Binder substitutions on the sheet of a DUF4242 protein

A methionine on a beta strand lay at the center of the modelled binding site on the target, a bacterial DUF4242 domain-containing protein. With a valine and aromatic residues on neighboring strands, it formed a hydrophobic patch bordered by acidic side chains.

Target sequence: MVKEHFSRHYLVVHTFVSDEARKAYLTPPERRDPPEKRQSERQWAMNSNGEFAQCMQTWVGNDDFLYCHWMAESEDDVYRQLDEFGLEGNVVSSMVSEMFQFMSAYRDSDQILQQFPEESDKW

The starting design was a 77-residue minibinder that laid its first two helices across this patch.

Starting sequence: SKKAKALLVFLERLKRSAQETSPGNKSSIQEIAVLLSMARKKIRELKANGEASPEEIEELYRVHIEASLEYLKLKAQ

Predicted complex (target, then binder):
């Protein structure tokens, strides 16, 4: 099942549904997994690409919150993908907010800065 | 609704984070403030889009107020 690409950007803030889920998620790989089973950044990226949405970046804040950049075609598709990964309701609860512009030094692109949405043109 | 339930759980955990954060941890205090602001905007969005019942919206605002009070106590220390 192939999806050519996603077009919309979402900031997704996760919190853990329980202290047990938080501990399981935050346990360092070296204390949880043998070396051959630890995910590289590349493997994480491959495993984060789903049918309905893809997680593009993740940031660990304090112990309570994770911040992620997702791409999808709708907010509902982000939740659907979280469900398919077994995350929403089982590991995390999520607040999903659409973001209108994404720029990243890591893309190394010549993309011209986009105008903000019409309702935001009073910047 | 699924989105309202998820946001309610998120807000309850945000309240707990405010209760458990050390007063000297200024970065975490600021993080909580930002998340409270984002959550309030999300509640307004759910209401405007008809994605939550009036009862769900009332509960979301109630928990948001509770979390905001914990943040204010934390900030005042």
């Amino acid at each position: 099942m192939v999806k050519e690409h996603f077009s919309r950007h979402y900031l997704v803030v996760h919190t853990f549904v329980s202290d047990e889920a938080r501990k399981a998620y935050l346990t360092p790989p070296e204390r949880r997994d043998p070396p051959e089973k630890r995910q590289s950044e590349r493997q994480w990226a491959m495993n984060s690409n789903g049918e309905f949405a893809q997680c593009m970046q993740t940031w660990v804040g304090n112990d309570d919150f994770l911040y992620c950049h997702w791409m999808a075609e709708s907010e509902d598709d982000v939740y659907r993908q979280l469900d398919e990964f077994g995350l929403e309701g089982n590991v995390v609860s999520s607040m999903v907010s659409e973001m209108f512009q994404f720029m990243s030094a890591y893309r190394d692109s010549d993309q011209i800065l986009q105008q903000f949405p019409e309702e935001s043109d009073k910047w | 609704s699924k989105k309202a339930k998820a946001l309610l759980v998120f807000l309850e955990r945000l309240k707990r984070s405010a209760q458990e954060t050390s007063p000297g941890n200024k970065s975490s205090i600021q993080e909580i403030a930002v998340l409270l602001s984002m959550a309030r905007k999300k509640i307004r969005e759910l209401k405007a889009n008809g994605e939550a019942s009036p009862e769900e919206i009332e509960e979301l605002y109630r928990v948001h107020i509770e979390a905001s009070l914990e943040y204010l106590k934390l900030k005042a220390q």

Nothing here was measured in an experiment; all structures and effects on binding were computational predictions. In each round, a script made substitutions in the best design so far, and the variant was compared with that design.

Round 1 combined Phe10Gln in the binder's first helix with Leu35Trp in its second. Phe10 had rested against target Val13, Thr15, Phe65 and Met95, and Leu35 against target Val13, Phe65 and Tyr67. By the model, the variant was far less likely to bind, and it was discarded. No reliable binding arrangement emerged. A polar amide on the hydrophobic patch or a bulky indole beside it could have been responsible, but the two were not separated.

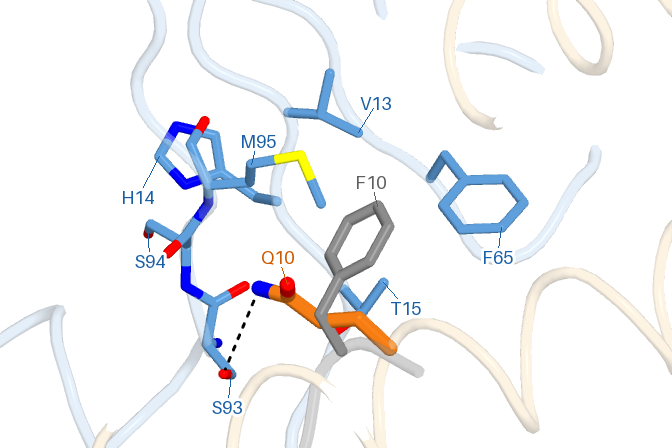
Binder Phe10Gln, with the old side chain in gray, the new one in orange and target residues, including Val13, Phe65 and Met95, in blue. Dashes in these pictures mark polar contacts in a single prediction; the description keeps to bonds found in a majority of the models.

Round 2 made Lys42Arg in the second helix. The lysine had formed a salt bridge with target Glu75, leaned on Met95 and donated a hydrogen bond to the backbone of Val96. The predicted likelihood of binding was about the same, so lysine stayed. Arginine reproduced these interactions, while binder Arg13 gained a salt bridge to target Asp64. Either long, positive side chain apparently served here.

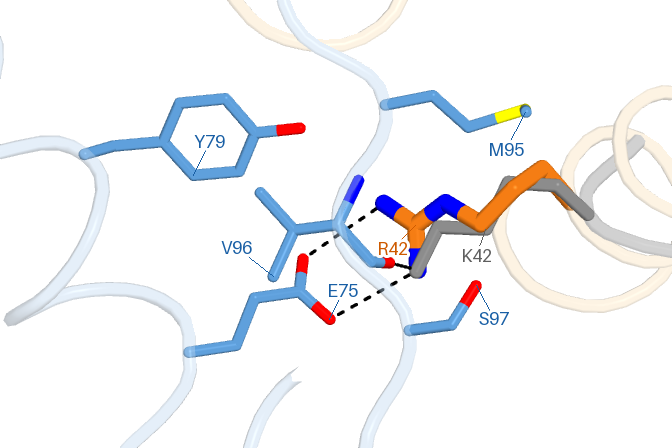
Binder Lys42Arg beside target Glu75, Met95 and Val96.

Round 3 introduced Ser17His in the first helix, where serine had hydrogen-bonded to target Asp64 and touched Phe65. The model found the variant about as likely to bind, and it was not kept. Histidine preserved both interactions and added packing against Asp64, but binder Glu31 lost its hydrogen bond to target Asn62. Gain and loss may have cancelled.

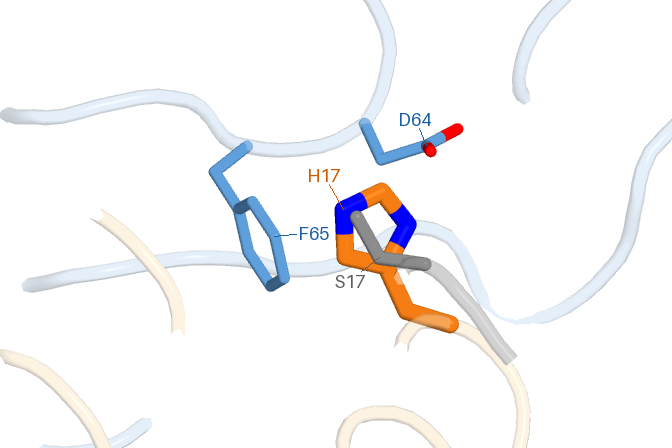
Binder Ser17His with target Asp64 and Phe65.

Round 4 tested Phe10Arg, replacing the ring that lay on target Val13, Thr15, Phe65 and Met95. Binding became far less likely in the model, and phenylalanine was retained. The variant could not be placed on the target with confidence. Burying a charged group strips away its water, and this largely hydrophobic surface probably offered little in return.

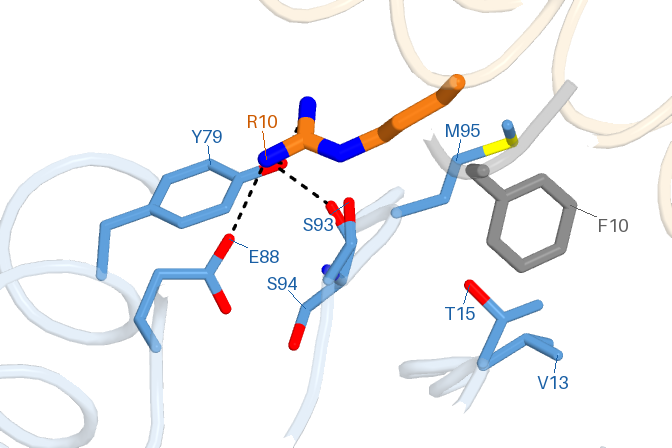
Binder Phe10Arg with target residues including Val13, Thr15, Glu88 and Met95.

Round 5 paired Phe10Tyr, at that same position over the patch, with Ala39Ile in the second helix, where alanine had only grazed target Met95. The pair left the design much less likely to bind, by the model, and was rejected. The prediction gave no dependable complex. Tyrosine may have buried an unpartnered hydroxyl, or isoleucine may have fitted poorly; this round could not say which.

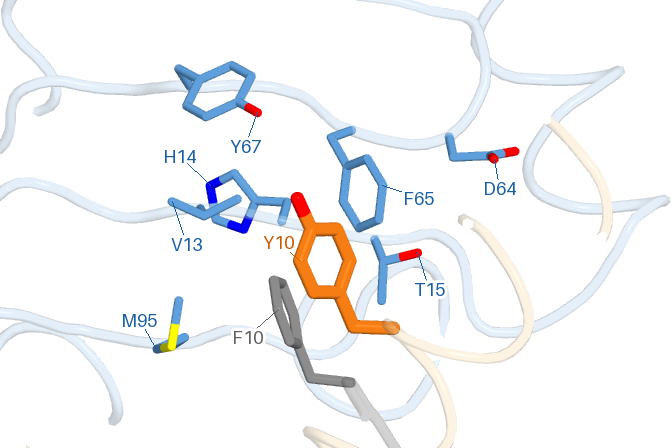
Binder Phe10Tyr, laid onto the earlier design's pose, near target Val13, Thr15, Phe65 and Met95.

Round 6 combined Phe10Leu with Asn49Arg. Whereas Phe10 spanned the hydrophobic patch, Asn49 in the second helix had no lasting contact with the target. This variant was more likely to bind, by the model, and became the best design so far. Leu10 kept contact with target Val13 and Met95 but not Thr15 or Phe65, and Arg49 formed a salt bridge with target Glu75. Binder Arg13 exchanged its salt bridge to target Asp19 for one to Asp64 and settled against Phe65. Leucine plausibly preserved enough hydrophobic packing while arginine engaged the acidic border, though neither could be credited alone.

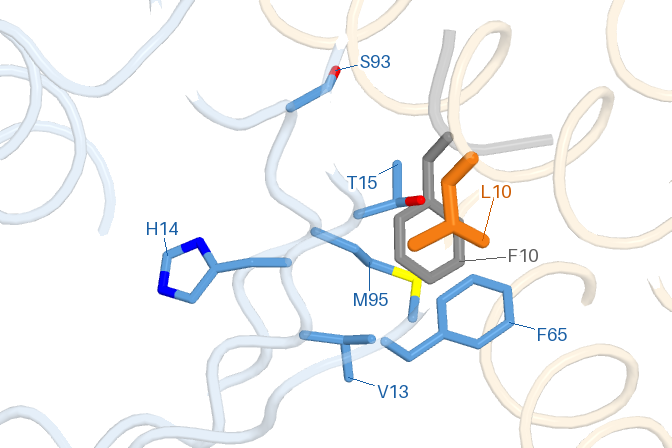
Binder Phe10Leu among target Val13, Thr15, Phe65 and Met95.

Round 7 made Leu10Phe together with Ser17Tyr. Leu10 had touched target Val13 and Met95, and Ser17 had hydrogen-bonded to target Asp64. The computed likelihood of binding hardly moved, and neither substitution was carried forward. Phe10 recovered its original contacts, Tyr17 lay against target Asp63, Asp64 and Phe65, and binder Arg13 reached target Asp19 and the backbone of Phe16. The broader contact brought no predicted benefit, for reasons the structure did not reveal.

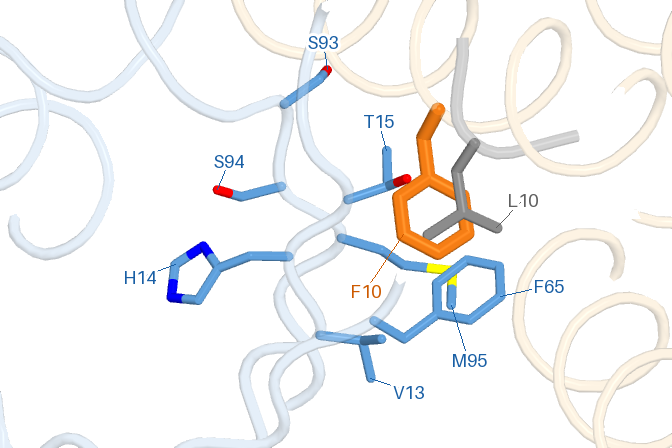
Binder Leu10Phe facing target Val13, Thr15, Phe65 and Met95.

Round 8 tested Ala39Ile by itself, at the position that just brushed target Met95. The model made this variant far less likely to bind, so alanine remained. No trustworthy placement was found. Isoleucine branches at its beta carbon, close to the backbone, and may have crowded the helix's surroundings. This substitution could have sufficed to explain round 5, leaving the effect of Tyr10 unknown.

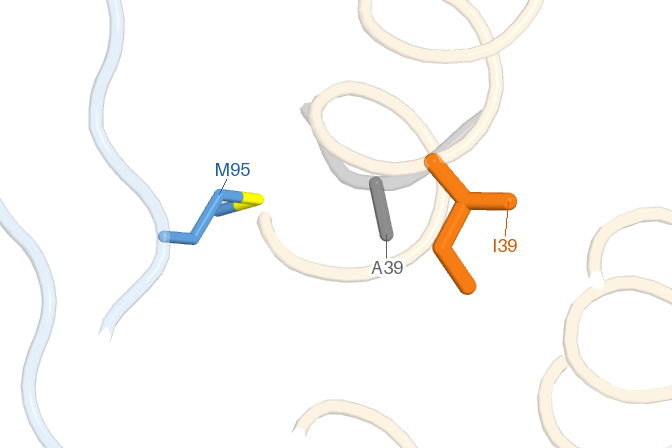
Binder Ala39Ile, laid onto the earlier design's pose, beside target Met95.

Round 9 reversed a charge with Glu51Lys, in a binder loop where the glutamate had sat near the similarly negative target Glu75. The result was less likely to bind, according to the model, and was set aside. Lys51 found no stable partner, and binder Arg49 lost its salt bridge to Glu75. Glu51 may have helped to position that arginine, whereas lysine would have repelled it.

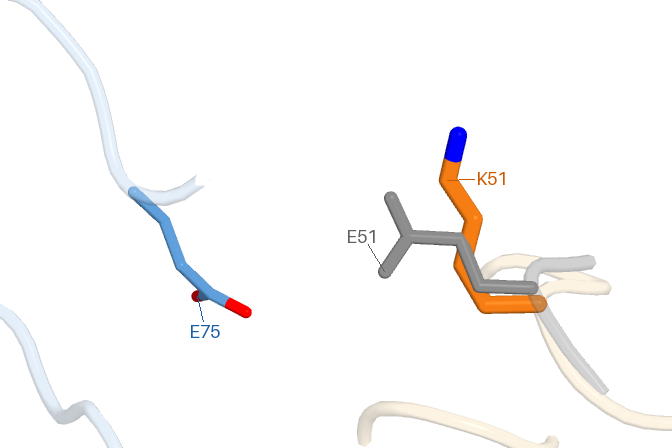
Binder Glu51Lys with target Glu75.

Round 10 tried Ala39Leu, again replacing the alanine at the edge of target Met95. Binding was predicted to be about as likely as before, and alanine was kept. Leu39 made fuller contact with Met95 and binder Leu10 reached target Thr15 and Ser94, while binder Glu31 ceased to rest on target Tyr67. Because leucine and isoleucine are isomers, their different outcomes pointed to shape rather than volume as the constraint.

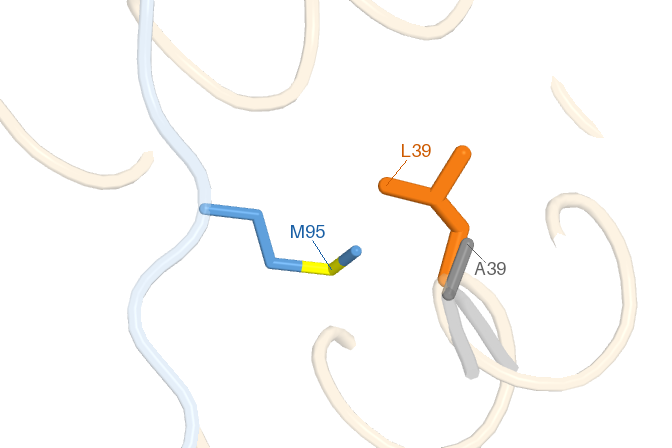
Binder Ala39Leu next to target Met95.

Round 11 made Met38Arg in the second helix, where methionine had nestled against target Leu11 and Met95. The modelled likelihood of binding fell sharply, and the variant was dropped. It had no convincing position on the target. Both side chains are long and flexible, so the likely fault was the charge brought onto a hydrophobic surface.

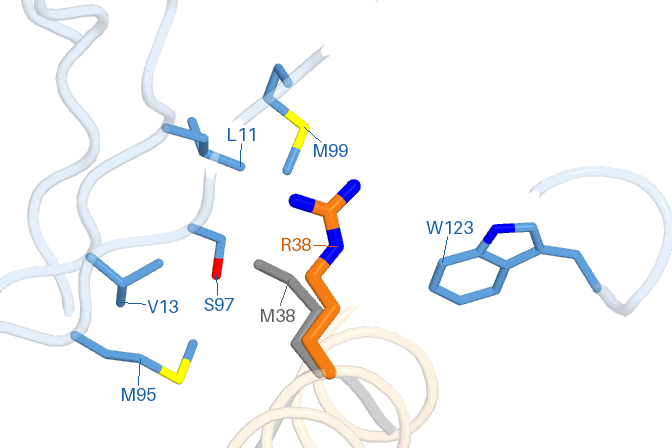
Binder Met38Arg with target residues including Leu11, Val13 and Met95.

Round 12 introduced Gln19Lys at a first-helix position with no regular target contact. By the model, the design was about equally likely to bind, and glutamine stayed. Lysine also remained unengaged, although binder Arg13 regained its salt bridge to target Asp19. An added positive charge seemed to offer little without a partner in reach.

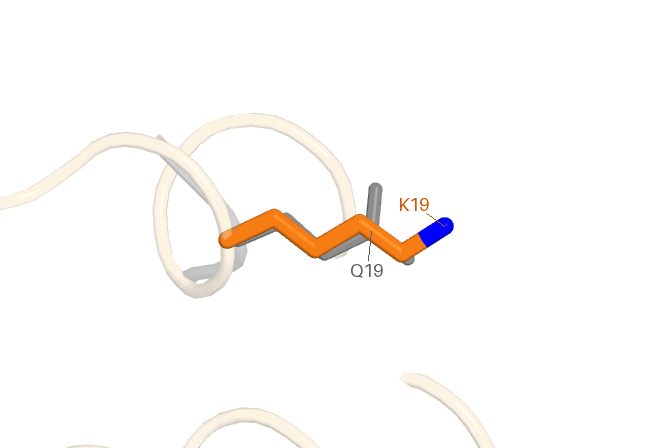
Binder Gln19Lys, with no target residue close enough to be drawn.

Round 13 made Ser17Phe, replacing the hydroxyl that hydrogen-bonded to target Asp64. The model judged the variant more likely to bind, and it became the best design so far. Phe17 lay against target Asp63 and Phe65. Binder Arg13 left Phe65, touched target Ser18 and hydrogen-bonded to the backbone of Phe16, while binder Leu10 reached target Thr15. A nonpolar ring probably covered Phe65 well. The more polar histidine and tyrosine had shown no such gain, although they were tested in different backgrounds, and tyrosine only alongside another substitution.

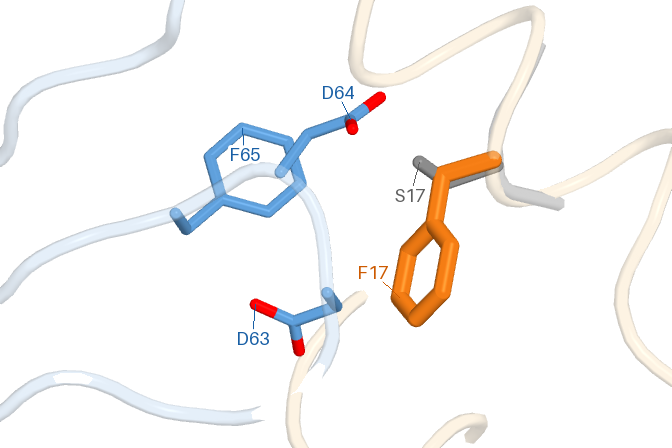
Binder Ser17Phe beside target Asp63, Asp64 and Phe65.

Round 14 tested Lys2Arg at the start of the first helix, where lysine had formed a salt bridge with target Asp83. Binding became more likely in the model, and this variant took over as the best design so far. Arg2 kept the salt bridge and also rested on target Tyr79, perhaps because a flat guanidinium group suits an aromatic neighbor. Changes elsewhere were mixed: binder Arg13 touched target Val17 but approached the positive Arg22, binder Leu10 lost target Thr15, and binder Arg16 lost a salt bridge to target Asp64.

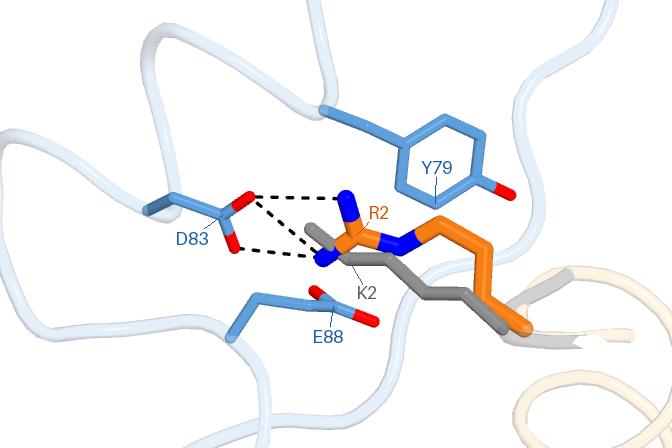
Binder Lys2Arg with target Tyr79, Asp83 and Glu88.

Round 15 made Leu7Phe, enlarging a first-helix residue that sat against target Met95. This design was less likely to bind, by the model, and leucine was retained. Phe7 still touched Met95, and binder Leu10 regained target Thr15. However, binder Arg2 left target Tyr79, and the backbone hydrogen bond between binder Ala6 and target Ser93 disappeared. The ring may have nudged this end of the helix out of place.

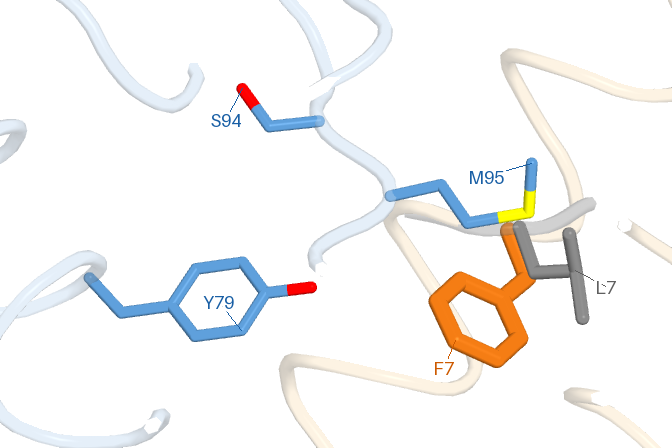
Binder Leu7Phe near target Tyr79, Ser94 and Met95.

Round 16 introduced Arg13Tyr in the first helix. The arginine had formed salt bridges with target Asp19 and Asp64, hydrogen-bonded to the backbone of Phe16 and run alongside Thr15, Val17 and Ser18. The model found binding far less likely, so arginine stayed. Tyr13 touched target Thr15, Asp64 and Phe65 and hydrogen-bonded to Asp64, but the salt bridges and backbone bond were gone. Binder Arg16 also lost target Asp19, and binder Leu10 lost target Val13. A neutral, rigid ring apparently could not sustain this polar network.

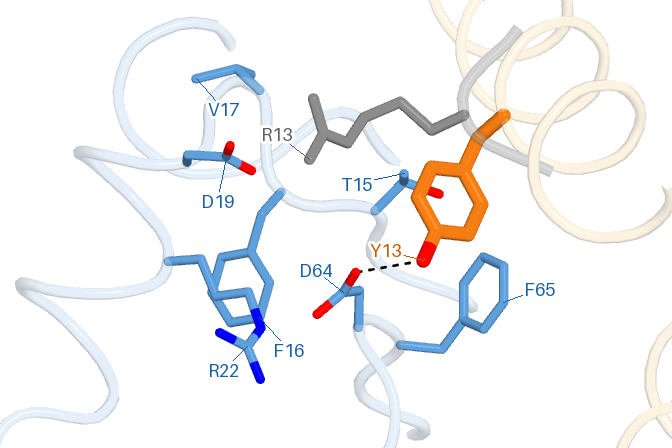
Binder Arg13Tyr among target residues including Thr15, Phe16, Asp19 and Asp64.

Round 17 made Phe17Asn, exchanging the ring on target Asp63 and Phe65 for a small amide. The predicted likelihood of binding declined, and phenylalanine was kept. Asn17 only skimmed target Asp64 and Phe65, while binder Leu10 and Arg13 shifted onto Phe65 at the expense of other contacts. This supported the inference that position 17 benefited from a large nonpolar surface.

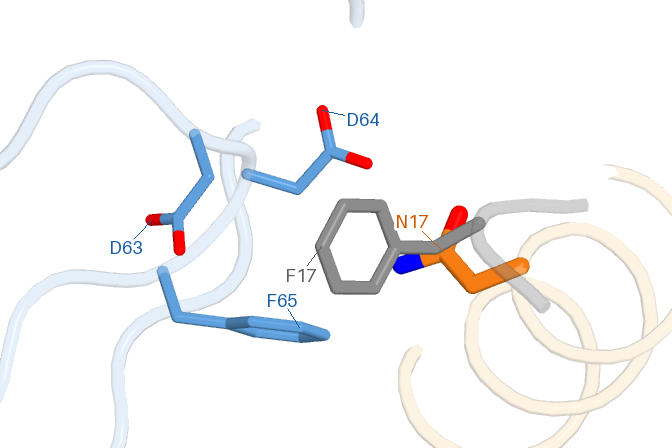
Binder Phe17Asn facing target Asp63, Asp64 and Phe65.

Round 18 combined Leu10Phe and Leu35Phe. Leu10 had touched target Val13 and Met95, and Leu35 had touched target Val13, Phe65 and Tyr67. Together they made the design far less likely to bind, by the model, and both leucines stayed. Phe10 regained target Thr15 and Phe65 and Phe35 kept its predecessor's partners, but binder Glu31 no longer rested on target Tyr67, nor binder Arg13 on target Val17. These changes hardly explained so large a drop. Since Phe10 had been tolerated earlier, crowding by Phe35, alone or with the other ring, was plausible but unproven.

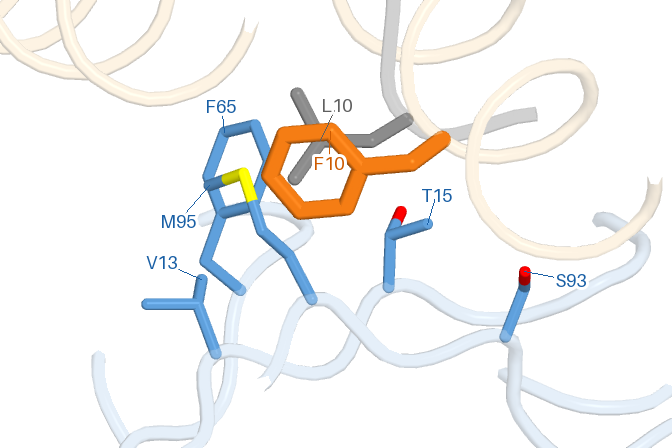
Binder Leu10Phe with target Val13, Thr15, Phe65, Ser93 and Met95.

The best design overall came from round 14 and carried Lys2Arg, Phe10Leu, Ser17Phe and Asn49Arg. By the model, it was far more likely to bind than the starting design, and its interface was predicted with confidence.

Final sequence: SRKAKALLVLLERLKRFAQETSPGNKSSIQEIAVLLSMARKKIRELKARGEASPEEIEELYRVHIEASLEYLKLKAQ

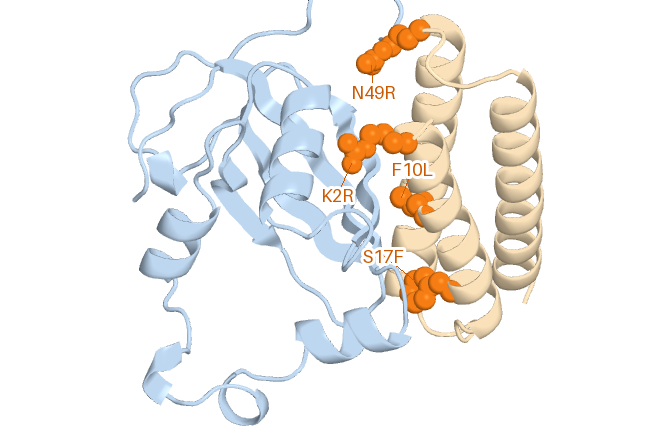
The whole final complex, with the target in pale blue, the binder in pale orange and the side chains that differ from the start as orange spheres.

Against this target, the predictions favored a hydrophobic center of moderately sized side chains: binder Leu7, Leu10, Leu35 and Met38, covering the sheet around target Val13, Phe65 and Met95. Position 10 also accepted phenylalanine, and position 17 did best with phenylalanine beside target Phe65. Around that center, they favored positive residues with specific partners. Binder Arg13 linked target Asp19 and Asp64, binder Arg2 met target Asp83 and Tyr79, and lysine or arginine at position 42 paired with target Glu75. Binder Arg49 also reached Glu75, although its contribution was never isolated.

The predictions disfavored arginine at binder positions 10 and 38, phenylalanine at 7 or at 10 and 35 together, tyrosine at 13 and asparagine at 17. Position 39 accepted alanine or leucine but not beta-branched isoleucine. Added positive charge without a steady partner was not favored either, as lysine made no clear difference at position 19 and lowered the predicted likelihood of binding at 51.